# Substitutions in an antibody Fv against Psb28

The target is photosystem II reaction center protein Psb28 from Prochlorococcus marinus: MSSSKINPAIQFYEGVDETAIPEIRLTRSKDGKTGQAIFVFQKPDALSEATTGDITGMTLIDDEGALKTREVKARFLNGEPSAIEATYTWKTESDFERFMRFAERYAKKNGLGYSSK

The starting Fv, with heavy (HC) and light (LC) chains each numbered sequentially: VH: QVQLVQSGAEVKKPGASVKVSCKASGYDEIDASYHWVRQAPGQGLEWMGRIIAFNGETKYAPRLQDRVTMTRDTSTSTVYMELSSLRSEDTAVYYCARSNVFNNRIEYWGQGTTVTVSS VL: DVVMTQSPLSLPVTLGQPASISCKSSQSLANVRGVYLLNWFQQRPGQSPRRLIYEASNRASGVPDRFSGSGSGTDFTLKISRVEAEDVGVYYCMQNYEDPFTFGQGTRLEIK

In silico complex, binder last:
């Protein structure tokens, strides 16, 4: 039973909220129908808990449910993992709008920009 | 690397309007927010407002909200600021600036556009 | 509106010596994460402003390490450890905590 569905969150492990705040960039295809959100997490909790084996994806959670991607890779500095880069791809305008609702909620919770206040 | 190129200098009479353009080059990124900031001669900086590129949503400084309009043309990566009912106090250099919508960090500035309002 | 107050407004400095500029806000600039939404910009004579510091203490890319920012709550400081000739200009603090964004009055740095 999930007790945290009203709080937007990002998870690399099921049930474990990531506390590092990512840098987020958006790109869109030339036809405007598809695009990507690229997340970069510096020194995320997920890398400090190295006993879990593989990070196989990233989940974006809010009160509308979950958005998932498997496009997750670690970045290394001096042979040690230092960052996670994750890519979420939308394929329709509706998917983009759904992603942007998550992004607004997440930004508001965490005191980032993009607020409709 | 993003570059912001603004339209050329304008000379206007009191009561007229001015429309300044700002064209972004570099990446076609939908995460941009464009700000307008002006600087009267010998004075400091005043934030006028901003427009979000992907949806056109605007916020204006309360002192200017009845006279300023910001618009964008996504096909040309250009944003516009129009200031109406010009007064001599509106004589200034007008800057556009760009931030990422997720962090509101102003990172890039245009070269500025001089607007002179004189009789 | 958040009022930003800089001091000094004029700062003559001997080349090679440190400089310090104060910025005070009329209210706390801490967001819900405790991050201070305070920025410093440099405007050289005849040029557009350029970002130096964001979130009170983070140096922007390409900014020399002789520039540093610090502070908390309502009190913030920009320091230049060793002033160089190219540092001449006006320095502005700005809050992006709430709309409208507001700037300090500016501090004119000159070599004496």
């Amino acid at each position: 039973m999930s007790s945290s569905k009203i709080n937007p969150a990002i998870q690399f492990y099921e049930g474990v909220d990531e506390t590092a705040i990512p840098e987020i960039r958006l790109t869109r295809s030339k036809d405007g129908k598809t695009g990507q959100a690229i997340f970069v997490f510096q020194k995320p909790d997920a890398l400090s808990e190295a006993t879990t084996g593989d990070i196989t994806g990233m989940t974006l959670i809010d009160d509308e449910g979950a958005l998932k991607t498997r496009e997750v890779k670690a970045r290394f500095l001096n042979g040690e993992p230092s960052a996670i880069e994750a890519t979420y791809t939308w394929k329709t305008e509706s998917d983009f709008e759904r992603f942007m609702r998550f992004a607004e909620r997440y930004a508001k919770k965490n005191g980032l920009g993009y607020s409709s206040k | 690397q993003v570059q912001l190129v603004q339209s050329g200098a304008e000379v206007k009479k009191p009561g007229a309007s001015v429309k300044v353009s700002c064209k972004a080059s570099g990446y076609d990124e939908i995460d941009a927010s464009y700000h307008w900031v002006r600087q009267a001669p010998g004075q400091g900086l005043e934030w006028m407002g901003r427009i979000i590129a992907f949806n056109g949503e605007t916020k204006y400084a309360p002192r200017l909200q009845d006279r300023v309009t910001m618009t964008r043309d996504t096909s040309t990566s250009t944003v516009y600021m129009e200031l109406s009912s010009l007064r001599s106090e509106d004589t200034a250099v007008y800057y556009c600036a760009r931030s990422n919508v997720f962090n509101n960090r102003i990172e890039y500035w245009g070269q500025g556009t001089t607007v002179t309002v004189s009789s | 509106d958040v009022v930003m107050t800089q001091s000094p407004l004029s700062l003559p400095v001997t080349l090679g010596q440190p400089a310090s500029i104060s910025c005070k806000s009329s209210q706390s600039l801490a967001n819900v994460r405790g991050v201070y939404l305070l920025n410093w910009f440099q405007q050289r004579p005849g040029q557009s402003p350029r970002r130096l510091i964001y979130e009170a203490s983070n140096r922007a890319s390409g900014v020399p390490d002789r520039f540093s920012g610090s502070g908390s709550g309502t009190d913030f400081t920009l320091k230049i450890s060793r002033v160089e000739a190219e540092d001449v200009g006006v320095y502005y603090c700005m809050q992006n905590y709430e709309d409208p964004f507001t700037f300090g009055q500016g501090t004119r740095l000159e070599i004496k």

Every structure and outcome here is a computational prediction, and none has been tested at the bench.

## CDR-H3 and its neighboring loops

The first variant makes the substitution HC R105->A in the starting design, our initial reference. This CDR-H3 arginine forms a salt bridge with target E23 (residues without HC or LC are always the target's). The variant ranks worse and is set aside. Alanine makes no lasting contact, and HC F102 loses touch with M100. The lost charge pair may contribute, as may the loss of a long side chain that supports the loop.

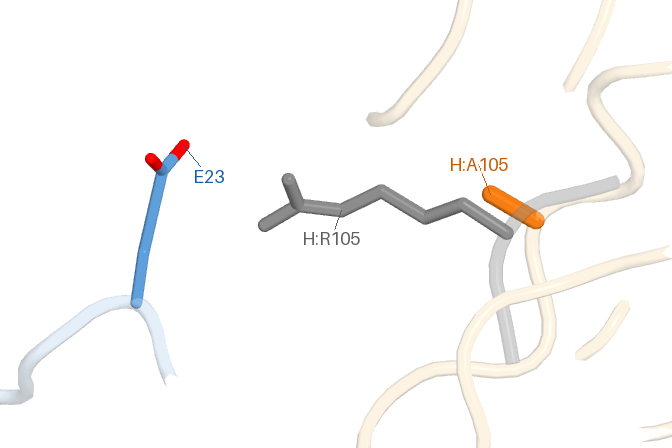
HC R105->A near E23, with the old side chain gray, the new one orange and target residues blue. Dashes in these pictures mark polar contacts in a single prediction; the description keeps to bonds found in a majority of the models.

Next come HC D31->I, HC V101->F and LC N31->S. The aspartate pairs with R25 and hydrogen-bonds to the L26 backbone, the valine lies against Y114 and shares a backbone hydrogen bond with it, and the asparagine bonds to the G111 backbone. Computed binding goes down sharply. The pose shifts, with HC I31 against L26 and M100, HC F101 against E104 and bonded to G113, and LC S31 only grazing G111. Extra bulk and lost polar anchors are both plausible causes.

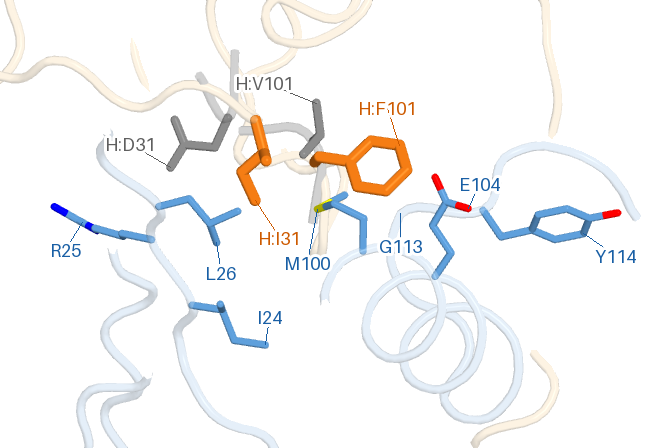
HC D31->I and HC V101->F with target R25, L26, M100, E104, G113 and Y114.

HC E29->Q, LC V32->N and LC E98->Y replace a salt-bridge partner of R25, a valine resting on N110 and a glutamate with no regular partner. This variant scores level with the reference and is not kept. HC Q29 lets go of R25, while LC N32 adds hydrogen bonds to the K109 and G111 backbones and LC Y98 leans on K117. The gains and the loss may cancel.

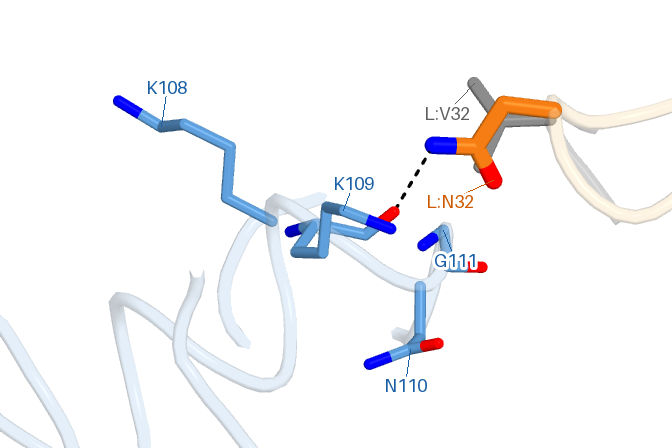
LC V32->N beside target K109, N110 and G111.

## The loops facing target N110 to Y114

HC I52->L changes a CDR-H2 residue that sits against Y114. It ranks slightly better and becomes the reference. Leucine only brushes Y114 in this model, so the contacts do not explain the gain.

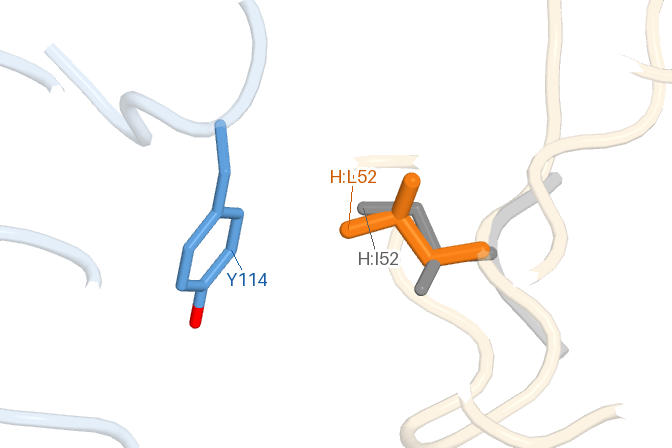
HC I52->L next to target Y114.

In CDR-H3, HC N100->E replaces an asparagine bonded to the I24 backbone, and HC N103->T replaces one that skims E23 and G113. The pair is predicted to destabilize the complex severely, and the Fv can no longer be placed reliably. Glutamate cannot donate a hydrogen bond as the amide can, and it would bring negative charge near E23, though the threonine may share the blame.

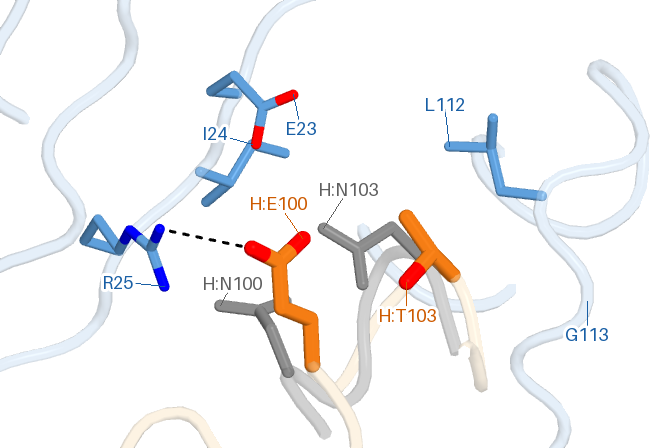
HC N100->E and HC N103->T with target E23, I24, R25 and G113.

HC D31->M and HC N104->Q lengthen the residues touching L26 and G113, respectively. The variant scores far below the reference. It adopts a different pose, in which HC Q104 still meets G113 and HC M31 lies against I24 and L26 without the hydrogen bond to the backbone. A long, nonpolar side chain probably fits poorly beside this target strand.

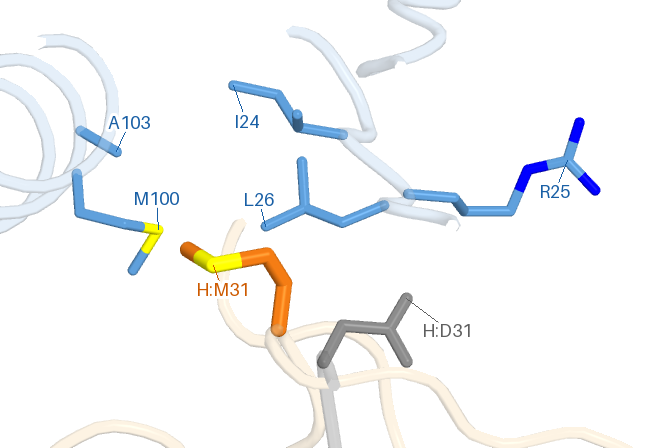
HC D31->M among target I24, R25, L26 and M100.

HC V101->I enlarges the residue on Y114, while LC N31->H changes the one bonded to the G111 backbone. Computed binding is essentially unchanged, so the reference stays. Isoleucine preserves the packing and backbone bond with Y114, and histidine bonds to the backbones of both N110 and G111. Each replacement appears able to do its predecessor's job.

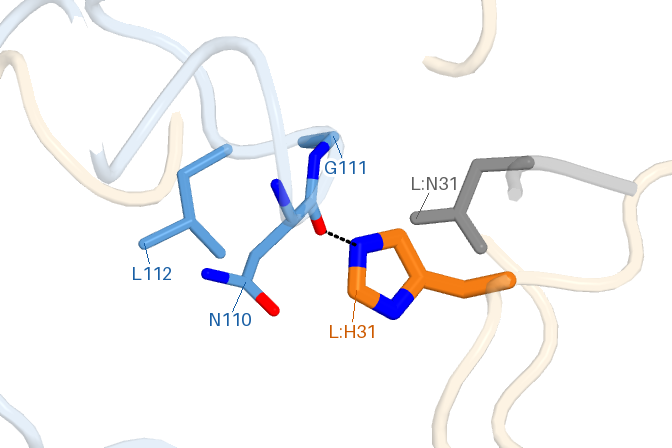
LC N31->H alongside target N110, G111 and L112.

The next variant combines HC F102->Y, LC V32->L and LC R33->S. The phenylalanine nestles among I24, L26, M100, A103 and Y114, with its backbone bonded to G113. Both LC residues touch N110, and the arginine also bonds to that residue's backbone and reaches I21. The set is predicted to diminish binding greatly, and no trustworthy pose emerges. Burying a hydroxyl in a hydrophobic pocket could be costly, but so could removing the arginine.

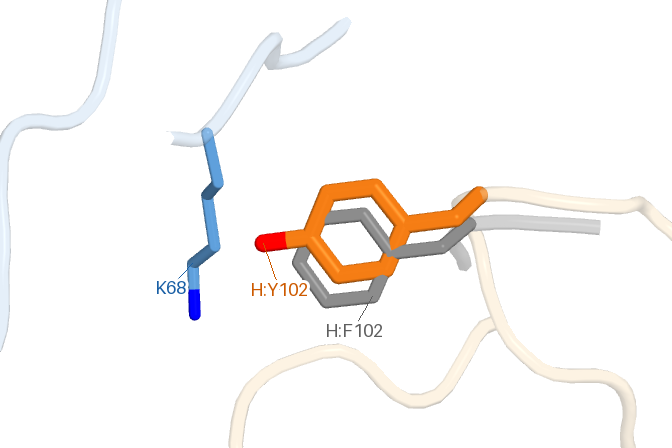
HC F102->Y and target K68, with the reference overlaid on the variant's pose.

## CDR-H2 and the center of the interface

HC F54->L removes an aromatic ring that spans F96, M100 and Y114, and HC N100->L removes the amide bonded to I24. Together they rank far worse. HC L54 reaches only F96, and HC L100 rests on E23 and R25 without a hydrogen bond. The links from HC D31 to the L26 backbone and from HC R105 to E23 also disappear. The variant seems to give up both hydrophobic coverage and polar alignment along the strand.

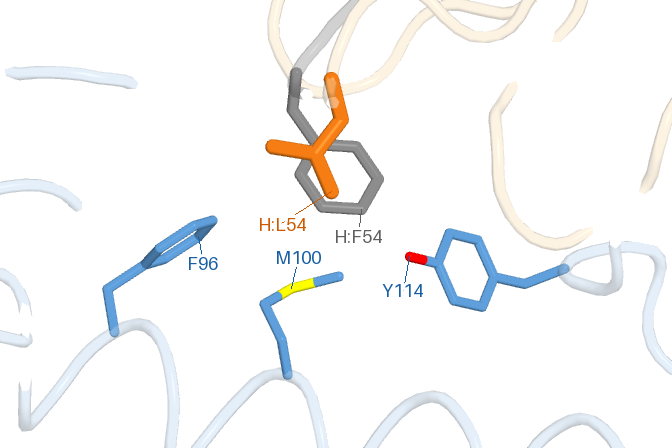
HC F54->L facing target F96, M100 and Y114.

HC E57->Y and HC K59->M alter CDR-H2 residues that only graze S116, while LC R33->Y alters the contact with I21 and N110. Computed binding drops steeply. The Fv docks differently, with HC Y57 on Y114 and S116 and HC M59 on G113 and Y114. LC Y33 now meets T19 and Y106 and bonds to the P8 backbone. The new packing apparently does not make up for leaving the original arrangement.

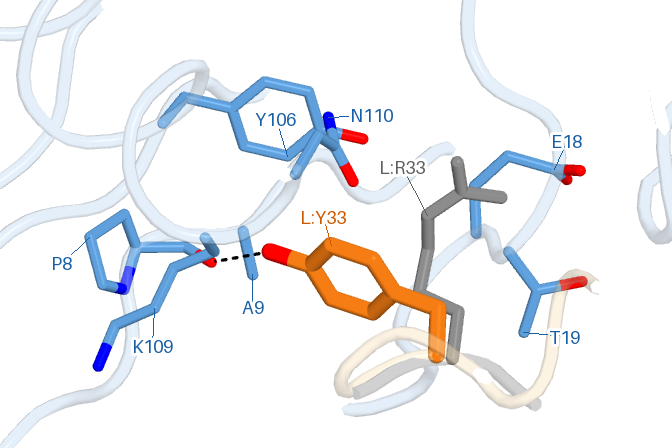
LC R33->Y with target P8, T19, Y106 and N110, the reference superimposed on the variant's pose.

With HC N100->Y, HC V101->S and LC R33->V, the affected contacts are the I24 backbone, Y114, and I21 plus N110, in that order. The result scores far below the reference. In a shifted pose, HC Y100 lies on R25, HC S101 loses the backbone bond to Y114, and LC V33 keeps only I21. Losing several hydrogen bonds to the target backbone at once is a likely cause, though no substitution is isolated.

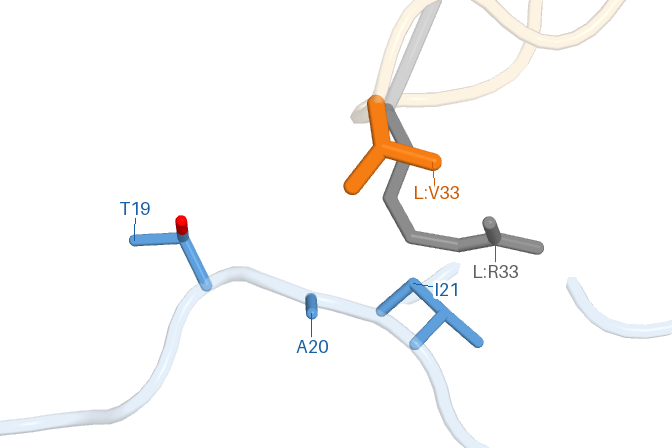
LC R33->V near target T19, A20 and I21, with the reference laid over the variant's pose.

HC D31->S and HC N104->D change the residues on L26 and G113, and LC F101->W changes a CDR-L3 residue with no persistent target contact. This combination is predicted to stabilize the complex and becomes the reference. HC S31 keeps the bond to the L26 backbone, HC D104 stays on G113, and LC W101 remains off the target. HC I30 gains a backbone bond with L26 and HC E29 pairs with R25, although HC R105 loses E23. Serine may let CDR-H1 settle closer to the strand, but the credit belongs to the whole set.

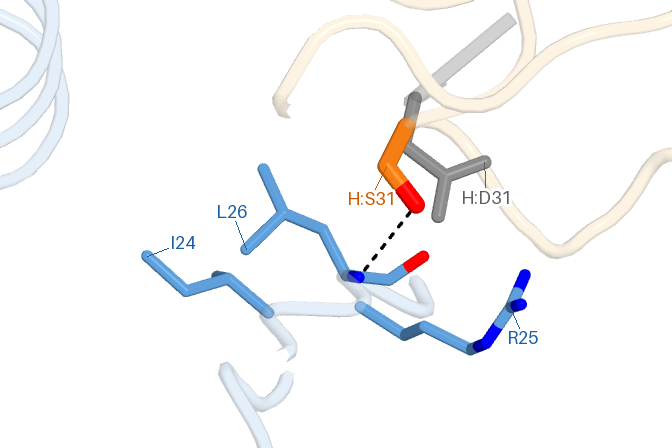
HC D31->S beside target I24, R25 and L26.

HC A53->V enlarges a CDR-H2 residue that has no steady partner, and HC V101->M lengthens the one on Y114. Computed binding goes up slightly, and both are carried forward. HC V53 still stays clear of the target, HC M101 retains the packing and backbone bond with Y114, and HC D104 picks up a salt bridge with K117. Flexible methionine may fit a little better, or the valine may help indirectly.

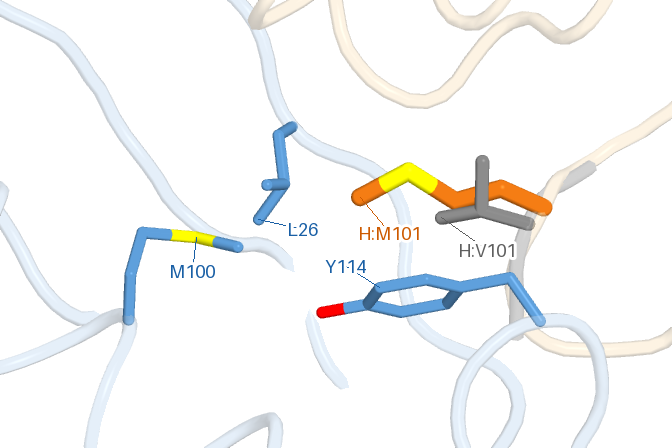
HC V101->M with target L26, M100 and Y114.

## CDR-H1 and the light-chain rim

HC S31->Y, LC R33->Q and LC N96->V replace the serine against R25 and L26, the arginine on I21 and N110, and an asparagine whose backbone bonds to K117. The variant ranks far worse, and its pose is too uncertain to interpret. Tyrosine may crowd the strand, in keeping with the other variants that carry a large residue here, but the LC changes could matter too.

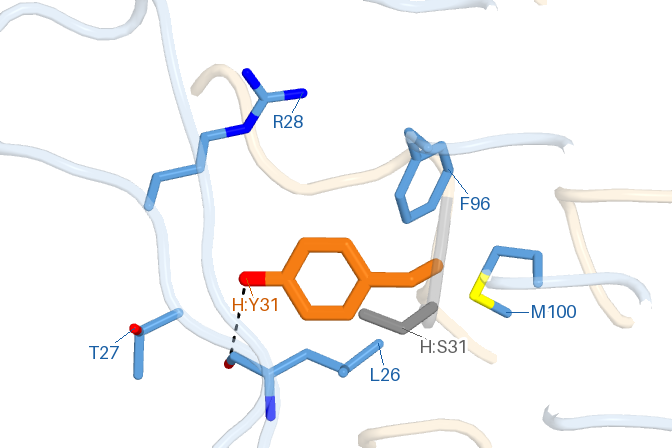
HC S31->Y near target L26, R28, F96 and M100, with the reference overlaid on the variant's pose.

HC E29->D shortens the acid that lies against R25 and pairs with its charge. Predicted binding holds about steady, and the reference keeps glutamate. Aspartate maintains the salt bridge without the packing, while HC R105 regains E23 and HC I30 loses W90. Either length seems adequate for reaching a flexible arginine.

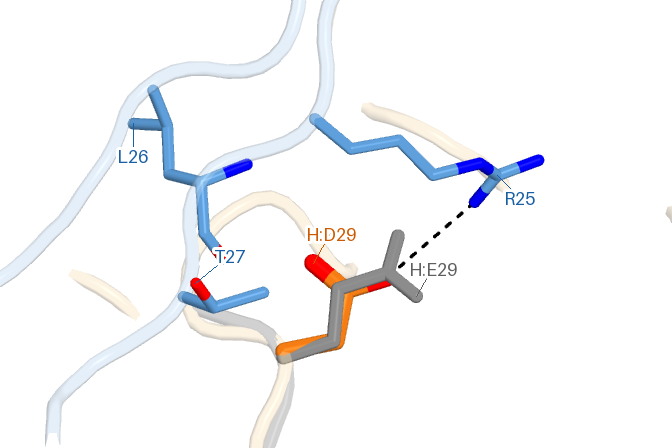
HC E29->D next to target R25, L26 and T27.

HC I30->S, HC S31->Q and HC F102->I all affect residues touching L26. The isoleucine also contacts R28, W90 and F96, the serine bonds to the L26 backbone, and the phenylalanine reaches I24, A103 and Y114. The set is predicted to destabilize the complex greatly, leaving no dependable pose. Shrinking both hydrophobic anchors while lengthening the serine plausibly spoils the fit around L26.

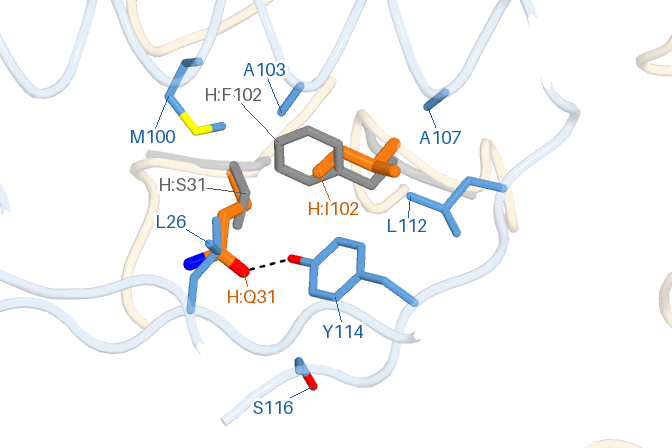
HC F102->I and HC S31->Q with target L26, M100, A103 and Y114, the reference superimposed on the variant's pose.

In CDR-L3, LC D99->S removes a salt bridge with K117. It ranks about even with the reference and is not adopted. Serine makes no lasting contact and HC D104 also lets go of K117, but HC E57 takes up the lysine. Nearby acids appear able to stand in for one another.

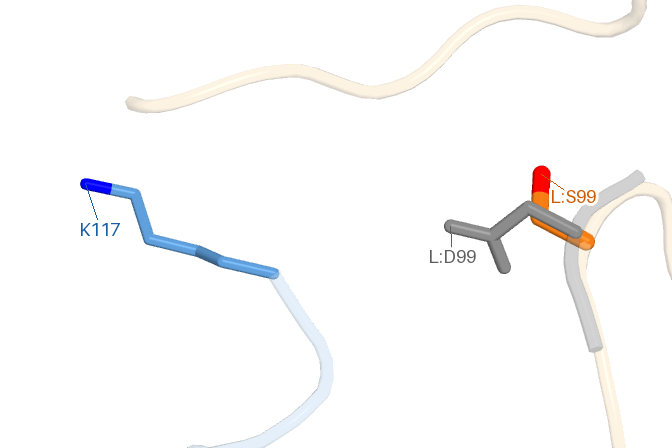
LC D99->S near target K117.

HC D28->E extends an acid that only skims L26, T27 and R28, and HC I30->K puts a charge on the residue contacting L26, R28, W90 and F96. Computed binding hardly moves, so the reference stands. HC E28 forms a salt bridge with R28, and HC K30 keeps the isoleucine's partners and its backbone bond. Lysine's aliphatic stem probably supplies similar packing, though the new salt bridge could mask a cost.

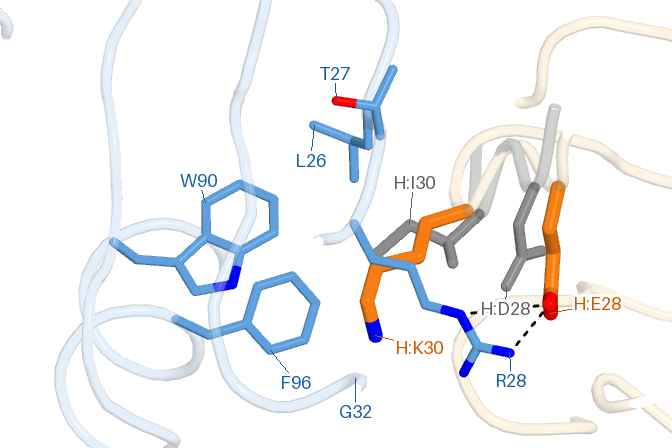
HC I30->K and HC D28->E among target L26, R28, W90 and F96.

## The interface as a whole

The best design ranks far better than the start. It carries HC D31->S, HC I52->L, HC A53->V, HC V101->M, HC N104->D and LC F101->W.

Its sequence is: VH: QVQLVQSGAEVKKPGASVKVSCKASGYDEISASYHWVRQAPGQGLEWMGRILVFNGETKYAPRLQDRVTMTRDTSTSTVYMELSSLRSEDTAVYYCARSNMFNDRIEYWGQGTTVTVSS VL: DVVMTQSPLSLPVTLGQPASISCKSSQSLANVRGVYLLNWFQQRPGQSPRRLIYEASNRASGVPDRFSGSGSGTDFTLKISRVEAEDVGVYYCMQNYEDPWTFGQGTRLEIK

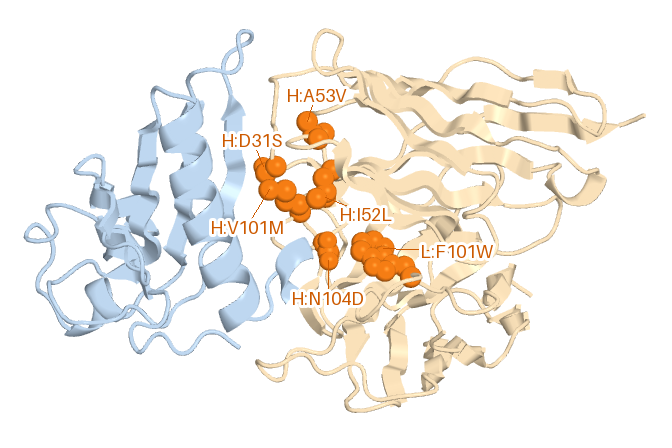
The whole final complex, with the target pale blue, the binder pale orange and side chains that differ from the start as orange spheres.

The predictions favor a hydrophobic center framed by hydrogen bonds to the target backbone. The center uses phenylalanine at HC 102, among I24, L26, A103 and Y114, and at HC 54, over F96 and M100. HC 30 suits a side chain with enough aliphatic surface to cover L26 and F96, and leucine has a slight edge at HC 52. Valine, isoleucine and methionine at HC 101 all preserve the backbone pairing with Y114.

Around that center, the models favor a small polar residue at HC 31 for the L26 backbone, asparagine at HC 100 for I24, asparagine or histidine at LC 31 for G111, and arginine at LC 33 for I21 and N110. Arginine is preferred to alanine at HC 105, even though its salt bridge comes and goes. Individual charge pairs with R25 and K117 look more negotiable.

The changes to avoid, on these predictions, are large residues at HC 31, phenylalanine or serine at HC 101, and replacement of HC F54, HC N100, HC F102 or LC R33. Each of those warnings comes from variants with several substitutions, so they are firmest where the pattern repeats most, at HC 31, HC 100 and LC 33.